The target is the copper chaperone CopZ from an unclassified Desulfotomaculum.

Target sequence: MAGQQTISLKVSGMSSMHCRAAVQDALTGIAGVKFAEVNLDQGKATVVFDPEVATVDKMREAIKQSGFEVV

Starting antibody Fv: VH: QVQLVESGGGLVQPGRSLRLSCAASGFTFSRNTMHWVRQVPGKGLEWVSGISQNGEQTVYADFVKGRFTIARDNAKNSLFLQMNSLRAEDTALYYCAKRIRYYGRRPLESPVWGQGTTVTVSS VL: AIQMTQSPSSLSASVGDRVTITCRTSQTIDSLLNWYQQKPGKAPKLLIYDASHLQSGVPSRFSGSGYGTDFTLTISSLQPEDFATYFCQQDYNNIIAFGQGTKVEIK

Predicted structure:
């Protein structure tokens, strides 16, 4: 299948399942994101996306607007 | 004025298909994950399926895996459940629901449930 | 999936009684637990969110507590309109898990 990439983003500031849920929602709300999974213990988000539709910059911005930072 | 209205329930024979619809209004549909929850008379609430905001990530309860397909159309503020290979045990009241939405730990949107649509699977 | 076990499954009580319902989860969910009330023929109604926060419009006789795996809903003085079924619920990984419910009946 053309047009899928996987990236791992380090996300700082997540301390609870509410924070994890907020980052999860921010990522799955981006057009072109096929899958997102946030691991609270590791402080990271794994995102599968169509790079012709979604960009890493949009992911960073969505996470920032949720109150967290991509390191 | 937040509202979810289900439709498409009815009486069908085992092995047949049915498509449920849910119309949303009064909130930003595309910012919310959406869910189907069912309730068999005399029993508890059973989560059936959920779908992400953009419709790309779907998840299903084990008891409906491979038979049901959840979908959404954000342009029409609509949620759907395609139910194939229906069985007697699928007889239930089916609710369309959205869960609480948070910003950090602050609640932004309350959960919303529809009134439900009844599916009866019987010979 | 997170397993959610309510106790008791049912109880009989009189108007004015203090009622306590517990919910236990198979893994920690911090405070991400809600309590719902459901009356026959009606959709579930949110009472408590985030373990202990009272939803707008819900009487102050309802309260919630807990963190981690053990949670409690308390009705301090039961009223006639409180005879209903109560569910705990949590939102994990886009899955909505429910306890099996606790039916509160008239003694």
């Amino acid at each position: 299948m053309a047009g899928q990439q996987t990236i791992s983003l380090k996300v700082s500031g997540m301390s609870s399942m509410h924070c994890r849920a907020a980052v999860q929602d921010a990522l799955t709300g981006i057009a072109g994101v096929k899958f997102a999974e946030v691991n609270l213990d590791q402080g990271k988000a794994t995102v599968v996306f169509d790079p012709e539709v979604a960009t890493v910059d949009k992911m960073r911005e969505a996470i920032k607007q949720s109150g967290f930072e991509v390191v | 004025q937040v509202q979810l209205v289900e439709s498409g329930g009815g009486l069908v024979q085992p092995g047949r298909s049915l498509r449920l619809s849910c119309a949303a209004s009064g909130f930003t549909f595309s910012r919310n994950t959406m869910h189907w929850v069912r309730q068999v008379p005399g029993k508890g609430l059973e989560w059936v399926s959920g779908i992400s905001q953009n419709g790309e990530q779907t998840v299903y309860a084990d008891f409906v895996k491979g038979r049901f397909t959840i979908a959404r159309d954000n342009a029409k503020n609509s949620l759907f459940l395609q139910m194939n290979s229906l069985r007697a045990e699928d007889t239930a009241l089916y609710y369309c629901a959205k869960r609480i939405r948070y910003y950090g730990r602050r609640p932004l949107e309350s959960p919303v449930w529809g009134q439900g649509t009844t599916v009866t699977v019987s010979s | 999936a997170i397993q959610m076990t309510q106790s008791p499954s049912s109880l009989s009580a009189s108007v004015g009684d203090r009622v306590t319902i517990t919910c236990r989860t198979s893994q920690t969910i911090d405070s991400l637990l809600n309590w719902y009330q459901q009356k026959p023929g009606k959709a579930p109604k949110l009472l408590i969110y985030d373990a202990s926060h009272l939803q707008s419009g819900v009487p102050s006789r309802f309260s919630g507590s807990g963190y981690g795996t053990d949670f409690t809903l308390t009705i301090s003085s039961l009223q006639p309109e409180d005879f209903a079924t109560y569910f705990c619920q949590q939102d994990y990984n886009n899955i909505i898990a429910f306890g099996q419910g606790t039916k509160v009946e008239i003694k």

Every structure and binding outcome here is a computer prediction, not a measurement.

## Variant 1: heavy-chain Y102H

Checked in silico, heavy-chain Y102H (numbering runs sequentially along each chain) looks like a downgrade. In the starting design, Tyr102 in CDR-H3 rests against the target's His18. With histidine there, the binder has no reliably predicted placement. The smaller, more polar ring may pack less well, and the starting design remains the incumbent.

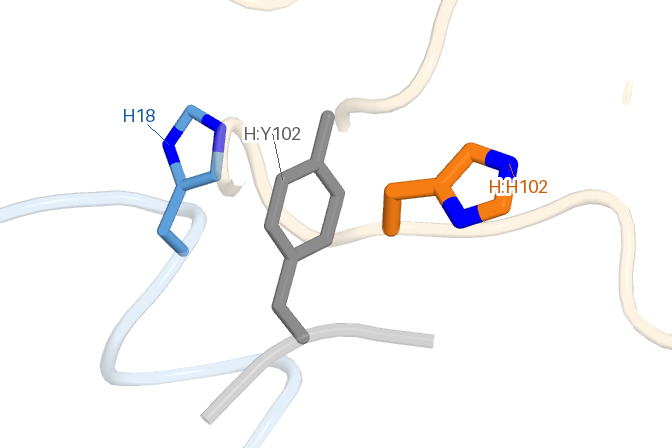
Heavy-chain Y102H laid onto the earlier pose near target His18, with the old side chain gray, the new one orange and target residues blue. In every panel, a dashed line is a polar contact in that particular model; the text follows the consensus of the predictions, so the two can differ.

## Variant 2: light-chain N93R

The light-chain N93R mutation leaves predicted affinity about the same. Asn93 in CDR-L3 hydrogen-bonds to the target's Arg20. Arginine instead forms a salt bridge with target Glu37, but brings its positive charge close to Arg20, while heavy-chain Arg99 loses its salt bridge to target Asp25. The gain and the costs plausibly cancel, and the incumbent stays.

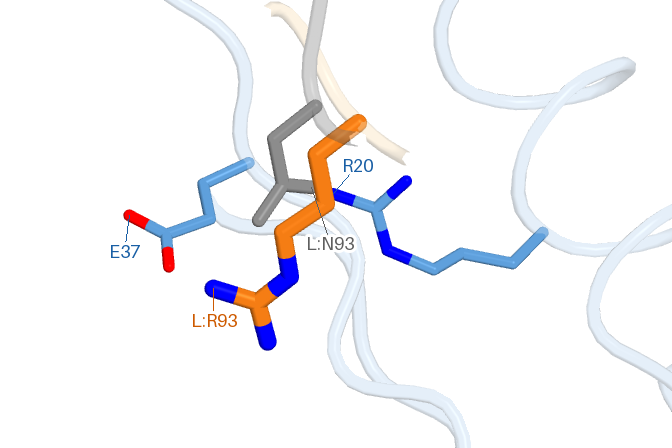
Light-chain N93R with target Arg20 and Glu37.

## Variant 3: heavy-chain Q53Y

For heavy-chain Q53Y, computed affinity declines from the incumbent's. Gln53 in CDR-H2 hydrogen-bonds to the target's Thr28 and Asp25 backbone, and packs against Thr28 and Gly29. The tyrosine variant cannot be positioned with confidence. A rigid ring probably cannot reproduce glutamine's two hydrogen bonds to this helix, so Gln53 stays.

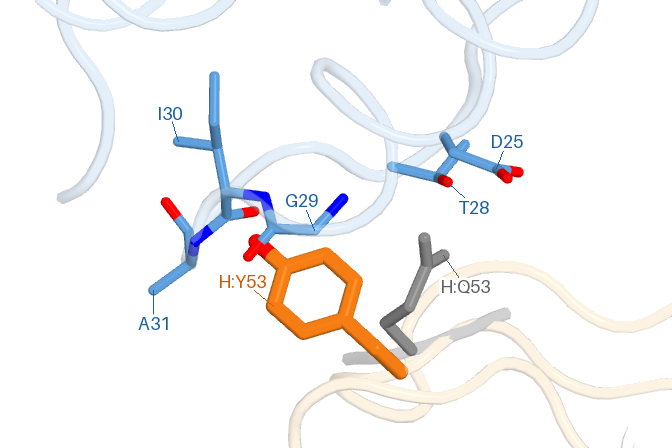
Heavy-chain Q53Y laid onto the earlier pose, with target Asp25, Thr28 and Gly29.

## Variant 4: light-chain D50T

The light-chain D50T variant is predicted to bind less tightly than the incumbent. Asp50 in CDR-L2 lies against the target's His18 and hydrogen-bonds to it, whereas threonine yields no trustworthy model of the complex. A carboxylate is a good partner for histidine, and neutral threonine may lack the necessary reach or charge. The mutation is dropped.

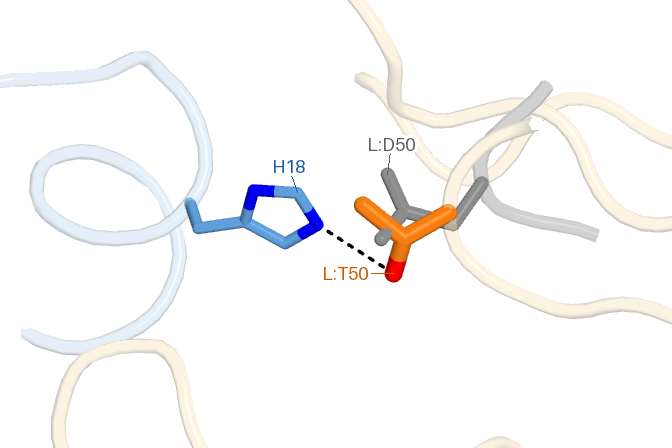
Light-chain D50T beside target His18.

## Variant 5: heavy-chain S52T and light-chain Y92N

Modelled together, heavy-chain S52T and light-chain Y92N look like an upgrade. In CDR-H2, Ser52 only grazes the target's Thr28, while threonine, with its extra methyl group, packs against it. In CDR-L3, replacing Tyr92 with asparagine trades contact with target Met17 for a hydrogen bond to target Arg20.

Neighbouring light-chain Asn93 also settles against the target's Ala21 and Gln24 and hydrogen-bonds to the Ala21 backbone. Either mutation could be responsible for the gain, and both enter the new incumbent.

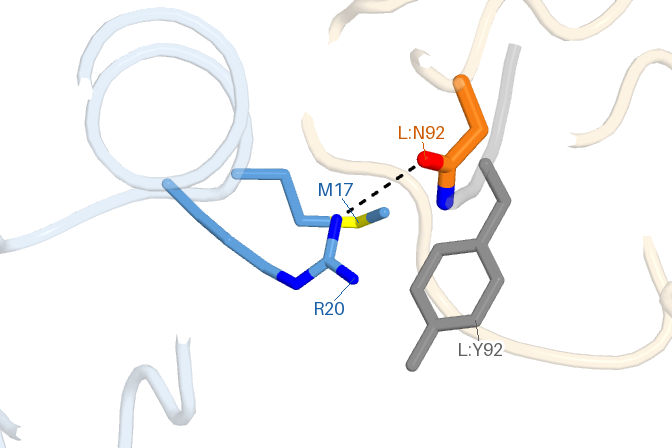
Light-chain Y92N with target Met17 and Arg20.

## Variant 6: light-chain D30E

The light-chain D30E mutation boosts predicted affinity. Asp30 in CDR-L1 already touches the target's Met17 and hydrogen-bonds to its backbone. Glutamate keeps both interactions and adds packing against target Ser16. Its extra methylene probably lets the carboxylate sit more comfortably at the start of the helix. Glu30 is carried forward.

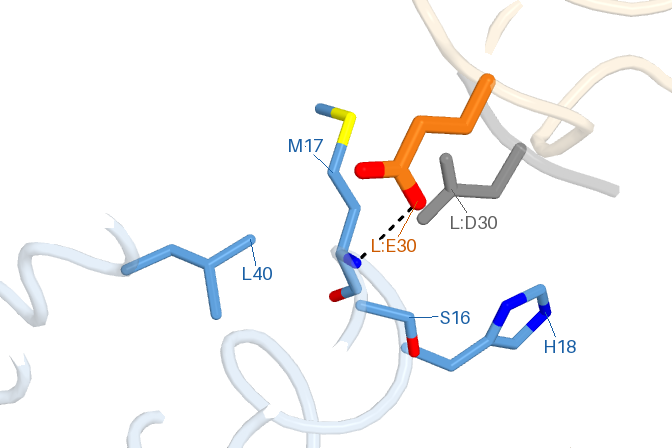
Light-chain D30E with target Ser16, Met17 and His18.

## Variant 7: light-chain N94L

With light-chain N94L, computed affinity improves greatly over the incumbent's. Asn94 in CDR-L3 only brushes the target's Gln24, and leucine makes no consistent contact with CopZ. Heavy-chain Asn54 even loses a hydrogen bond to the target's Thr28 backbone. The contacts don't explain this gain, though an effect on loop shape is possible. Leu94 joins the incumbent.

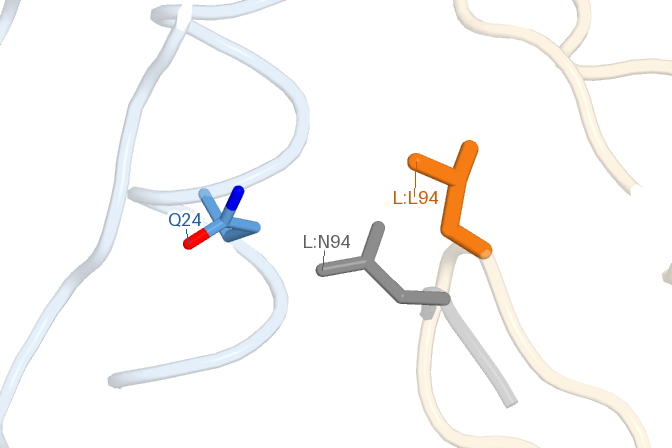
Light-chain N94L with target Gln24.

## Variant 8: light-chain N93R

On this updated background, the light-chain N93R variant is expected to bind about as tightly as the incumbent. Asn93 now hydrogen-bonds to the target's Arg20, Asp25 and Ala21 backbone, and packs against Ala21 and Gln24. Arginine keeps that packing but exchanges those bonds for a salt bridge to target Asp25 and a hydrogen bond to Thr28.

Elsewhere, heavy-chain Asn54 regains its bond to the target's Thr28 backbone, heavy-chain Gln53 stops packing against that residue, and light-chain Asn92 loses its bond to target Arg20. The trade seems even, and Asn93 stays.

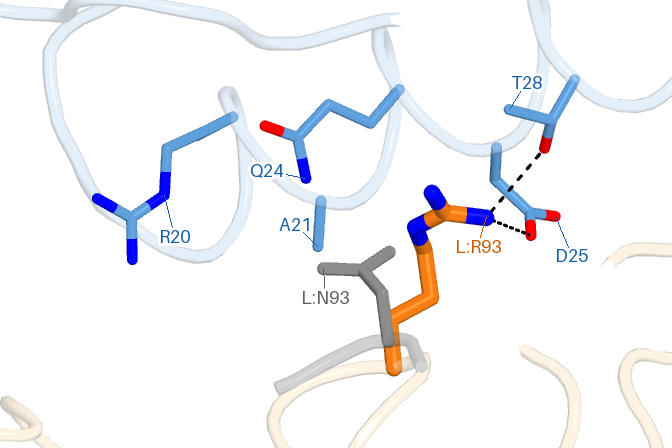
Light-chain N93R with target Arg20, Ala21, Gln24, Asp25 and Thr28.

## Variant 9: light-chain E30I

In silico, light-chain E30I looks like a step down. Isoleucine gives up glutamate's hold on the target's Ser16 and Met17, bonding through its own backbone to target Arg20, and the binder shifts.

New contacts appear, including heavy-chain Tyr102 against target His18 and Ala21, but CDR-H2 loses hydrogen bonds to the target's Val33 and Ala36 backbones and packing against Lys34. This suggests that Glu30, which is retained, helps keep the wider interface aligned.

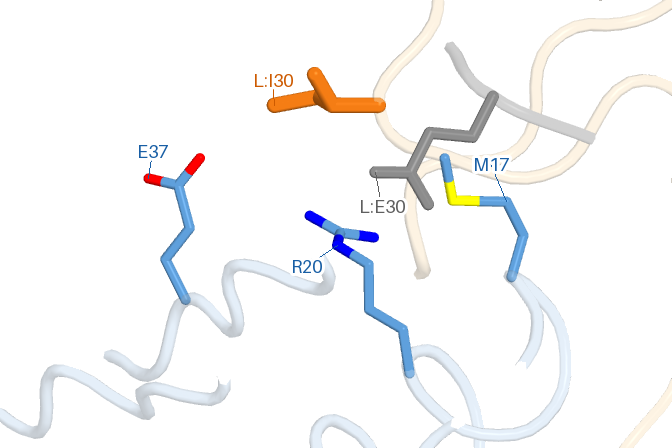
Light-chain E30I with target Met17, Arg20 and Glu37, the old binder laid onto the new pose.

## Variant 10: light-chain L32F and N92R

The light-chain L32F and N92R mutations severely compromise predicted affinity. In the incumbent, Leu32 in CDR-L1 nestles against the target's Met17 and His18, and light-chain Asn92 bonds to target Arg20. The double mutant has no dependable bound structure. Phenylalanine may crowd the site and arginine may repel Arg20, but their effects cannot be separated. Neither is kept.

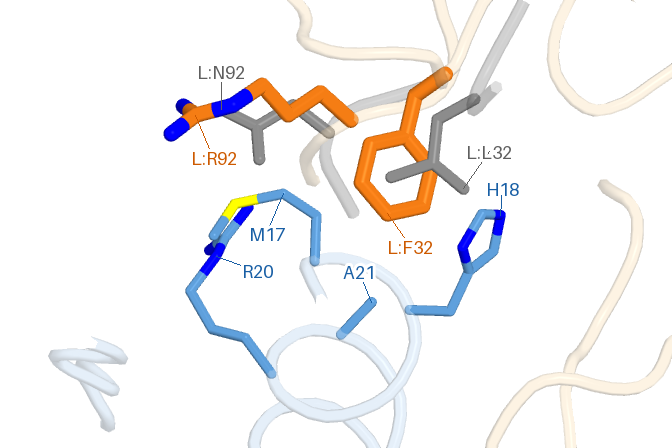
Light-chain L32F and N92R with target Met17, His18 and Arg20.

## Variant 11: light-chain E30F and L32F

For light-chain E30F with L32F, modelled affinity falls far below the incumbent's. The binder adopts a different pose, and both positions leave the target's Ser16–His18 patch. Phe30 lands on target Gly3, Gln4 and Asp50, and Phe32 on target Lys34 and Val48. Added bulk and the lost Met17 hydrogen bond may both disfavour the original fit. The incumbent stands.

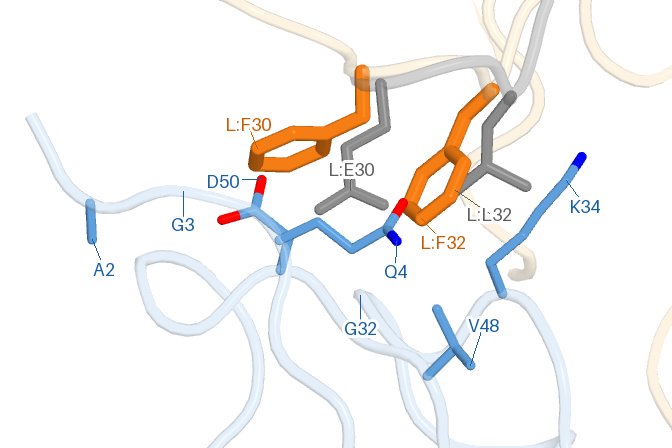
Light-chain E30F and L32F with target Gly3, Gln4, Lys34, Val48 and Asp50, the old binder laid onto the new pose.

## Variant 12: light-chain E30D

The light-chain E30D variant is predicted to bind far less tightly than the incumbent. Restoring aspartate preserves the packing and backbone hydrogen bond with the target's Met17 but loses target Ser16. Since the charge is unchanged, length appears to matter, although one lost contact hardly explains so large a drop. Glu30 stays.

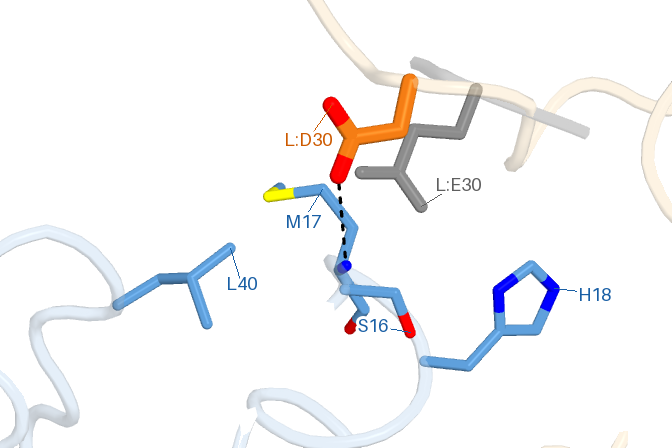
Light-chain E30D with target Ser16, Met17 and His18.

## Variant 13: heavy-chain Q57W

Checked computationally, heavy-chain Q57W looks like a downgrade. Gln57 in CDR-H2 leans on the target's Phe35 and hydrogen-bonds to the Ala36 backbone. Tryptophan touches target Phe35 and Thr28 but forfeits that bond, while heavy-chain Tyr103 picks up contact with target Ser66. Extra packing apparently cannot replace a polar link to this strand, so glutamine remains.

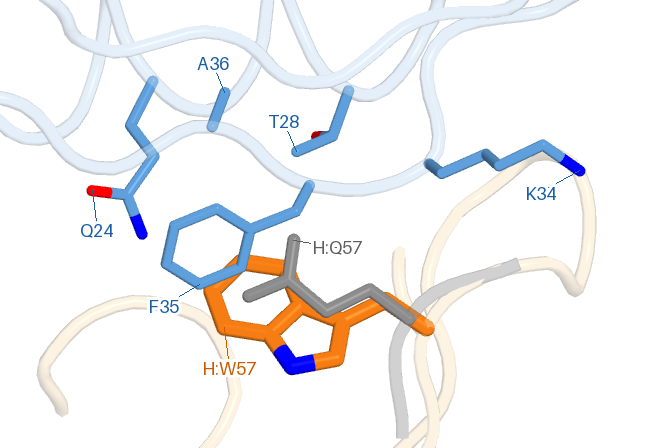
Heavy-chain Q57W with target Thr28, Phe35 and Ala36.

## Variant 14: heavy-chain Y103F and light-chain D50L

The heavy-chain Y103F and light-chain D50L mutations sharply reduce predicted affinity. Tyr103 in CDR-H3 hydrogen-bonds to the target's Gln65 backbone, while phenylalanine, lacking the hydroxyl, simply lies along Gln65 to Gly67. Likewise, light-chain Leu50 touches target His18 without aspartate's hydrogen bond.

Other contacts form, but heavy-chain Gln57, heavy-chain Arg105 and light-chain Asn93 each lose a hydrogen bond too. A weakened polar network is a likely cause, though neither mutation can be blamed alone. Both are discarded.

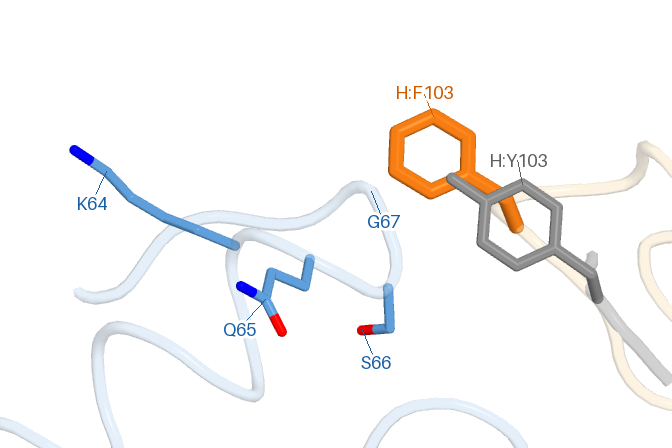
Heavy-chain Y103F with target Gln65, Ser66 and Gly67.

## Variant 15: heavy-chain T52S and R105D

With heavy-chain T52S and R105D, expected affinity declines from the incumbent's. Ser52 still packs against the target's Thr28, as threonine does. In CDR-H3, Asp105 keeps arginine's packing against target His18 but not its hydrogen bond. That hints at R105D, although the pairing leaves the cause open. The incumbent is unchanged.

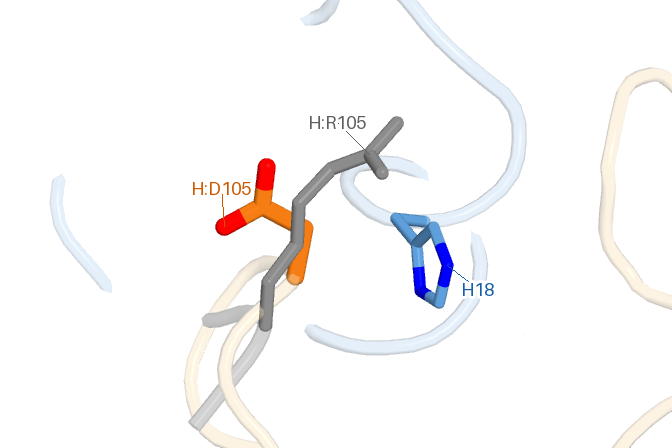
Heavy-chain R105D beside target His18.

## What CopZ wants from a binder

The best design is variant 7, which carries heavy-chain S52T and light-chain D30E, Y92N and N94L. It is predicted to bind far better than the starting design, with a confidently modelled interface.

Final design: VH: QVQLVESGGGLVQPGRSLRLSCAASGFTFSRNTMHWVRQVPGKGLEWVSGITQNGEQTVYADFVKGRFTIARDNAKNSLFLQMNSLRAEDTALYYCAKRIRYYGRRPLESPVWGQGTTVTVSS VL: AIQMTQSPSSLSASVGDRVTITCRTSQTIESLLNWYQQKPGKAPKLLIYDASHLQSGVPSRFSGSGYGTDFTLTISSLQPEDFATYFCQQDNNLIIAFGQGTKVEIK

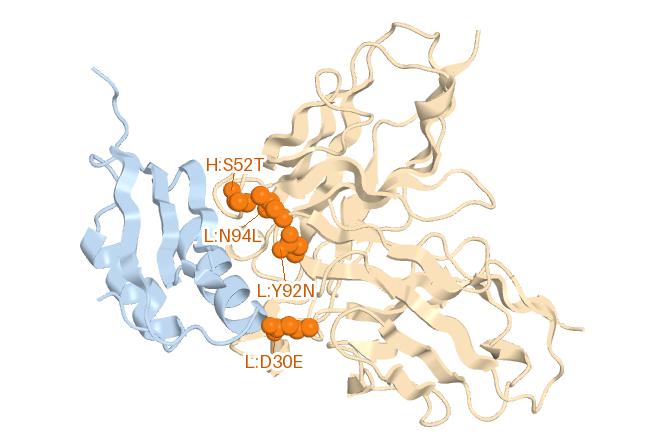
The whole final complex, with CopZ pale blue, the binder pale orange and side chains that differ from the start as orange spheres.

Around the target's Ser16 to His18, the predictions favor a long acidic side chain at light-chain position 30, where glutamate beats aspartate and isoleucine. They also favor hydrogen-bonding partners for His18, supplied by light-chain Asp50 and heavy-chain Arg105, with light-chain Leu32 providing aliphatic packing. The evidence for those last two comes only from paired mutations.

Further along the helix, the preferred design uses small amides at light-chain positions 92 and 93 to engage target Arg20, although arginine at 93 does about as well. Heavy-chain Arg99 pairs with target Asp25, and heavy-chain Thr52 and Gln53 meet target Thr28. Light-chain Leu94 is strongly favored despite having no stable contact.

Beyond the helix, heavy-chain Asn54, Gln57 and Tyr103 hydrogen-bond to the target's backbone, and heavy-chain Glu56 pairs with target Lys34. Across the site, the predictions favor keeping such polar contacts and avoiding aromatic or hydrophobic replacements for side chains that hydrogen-bond to CopZ.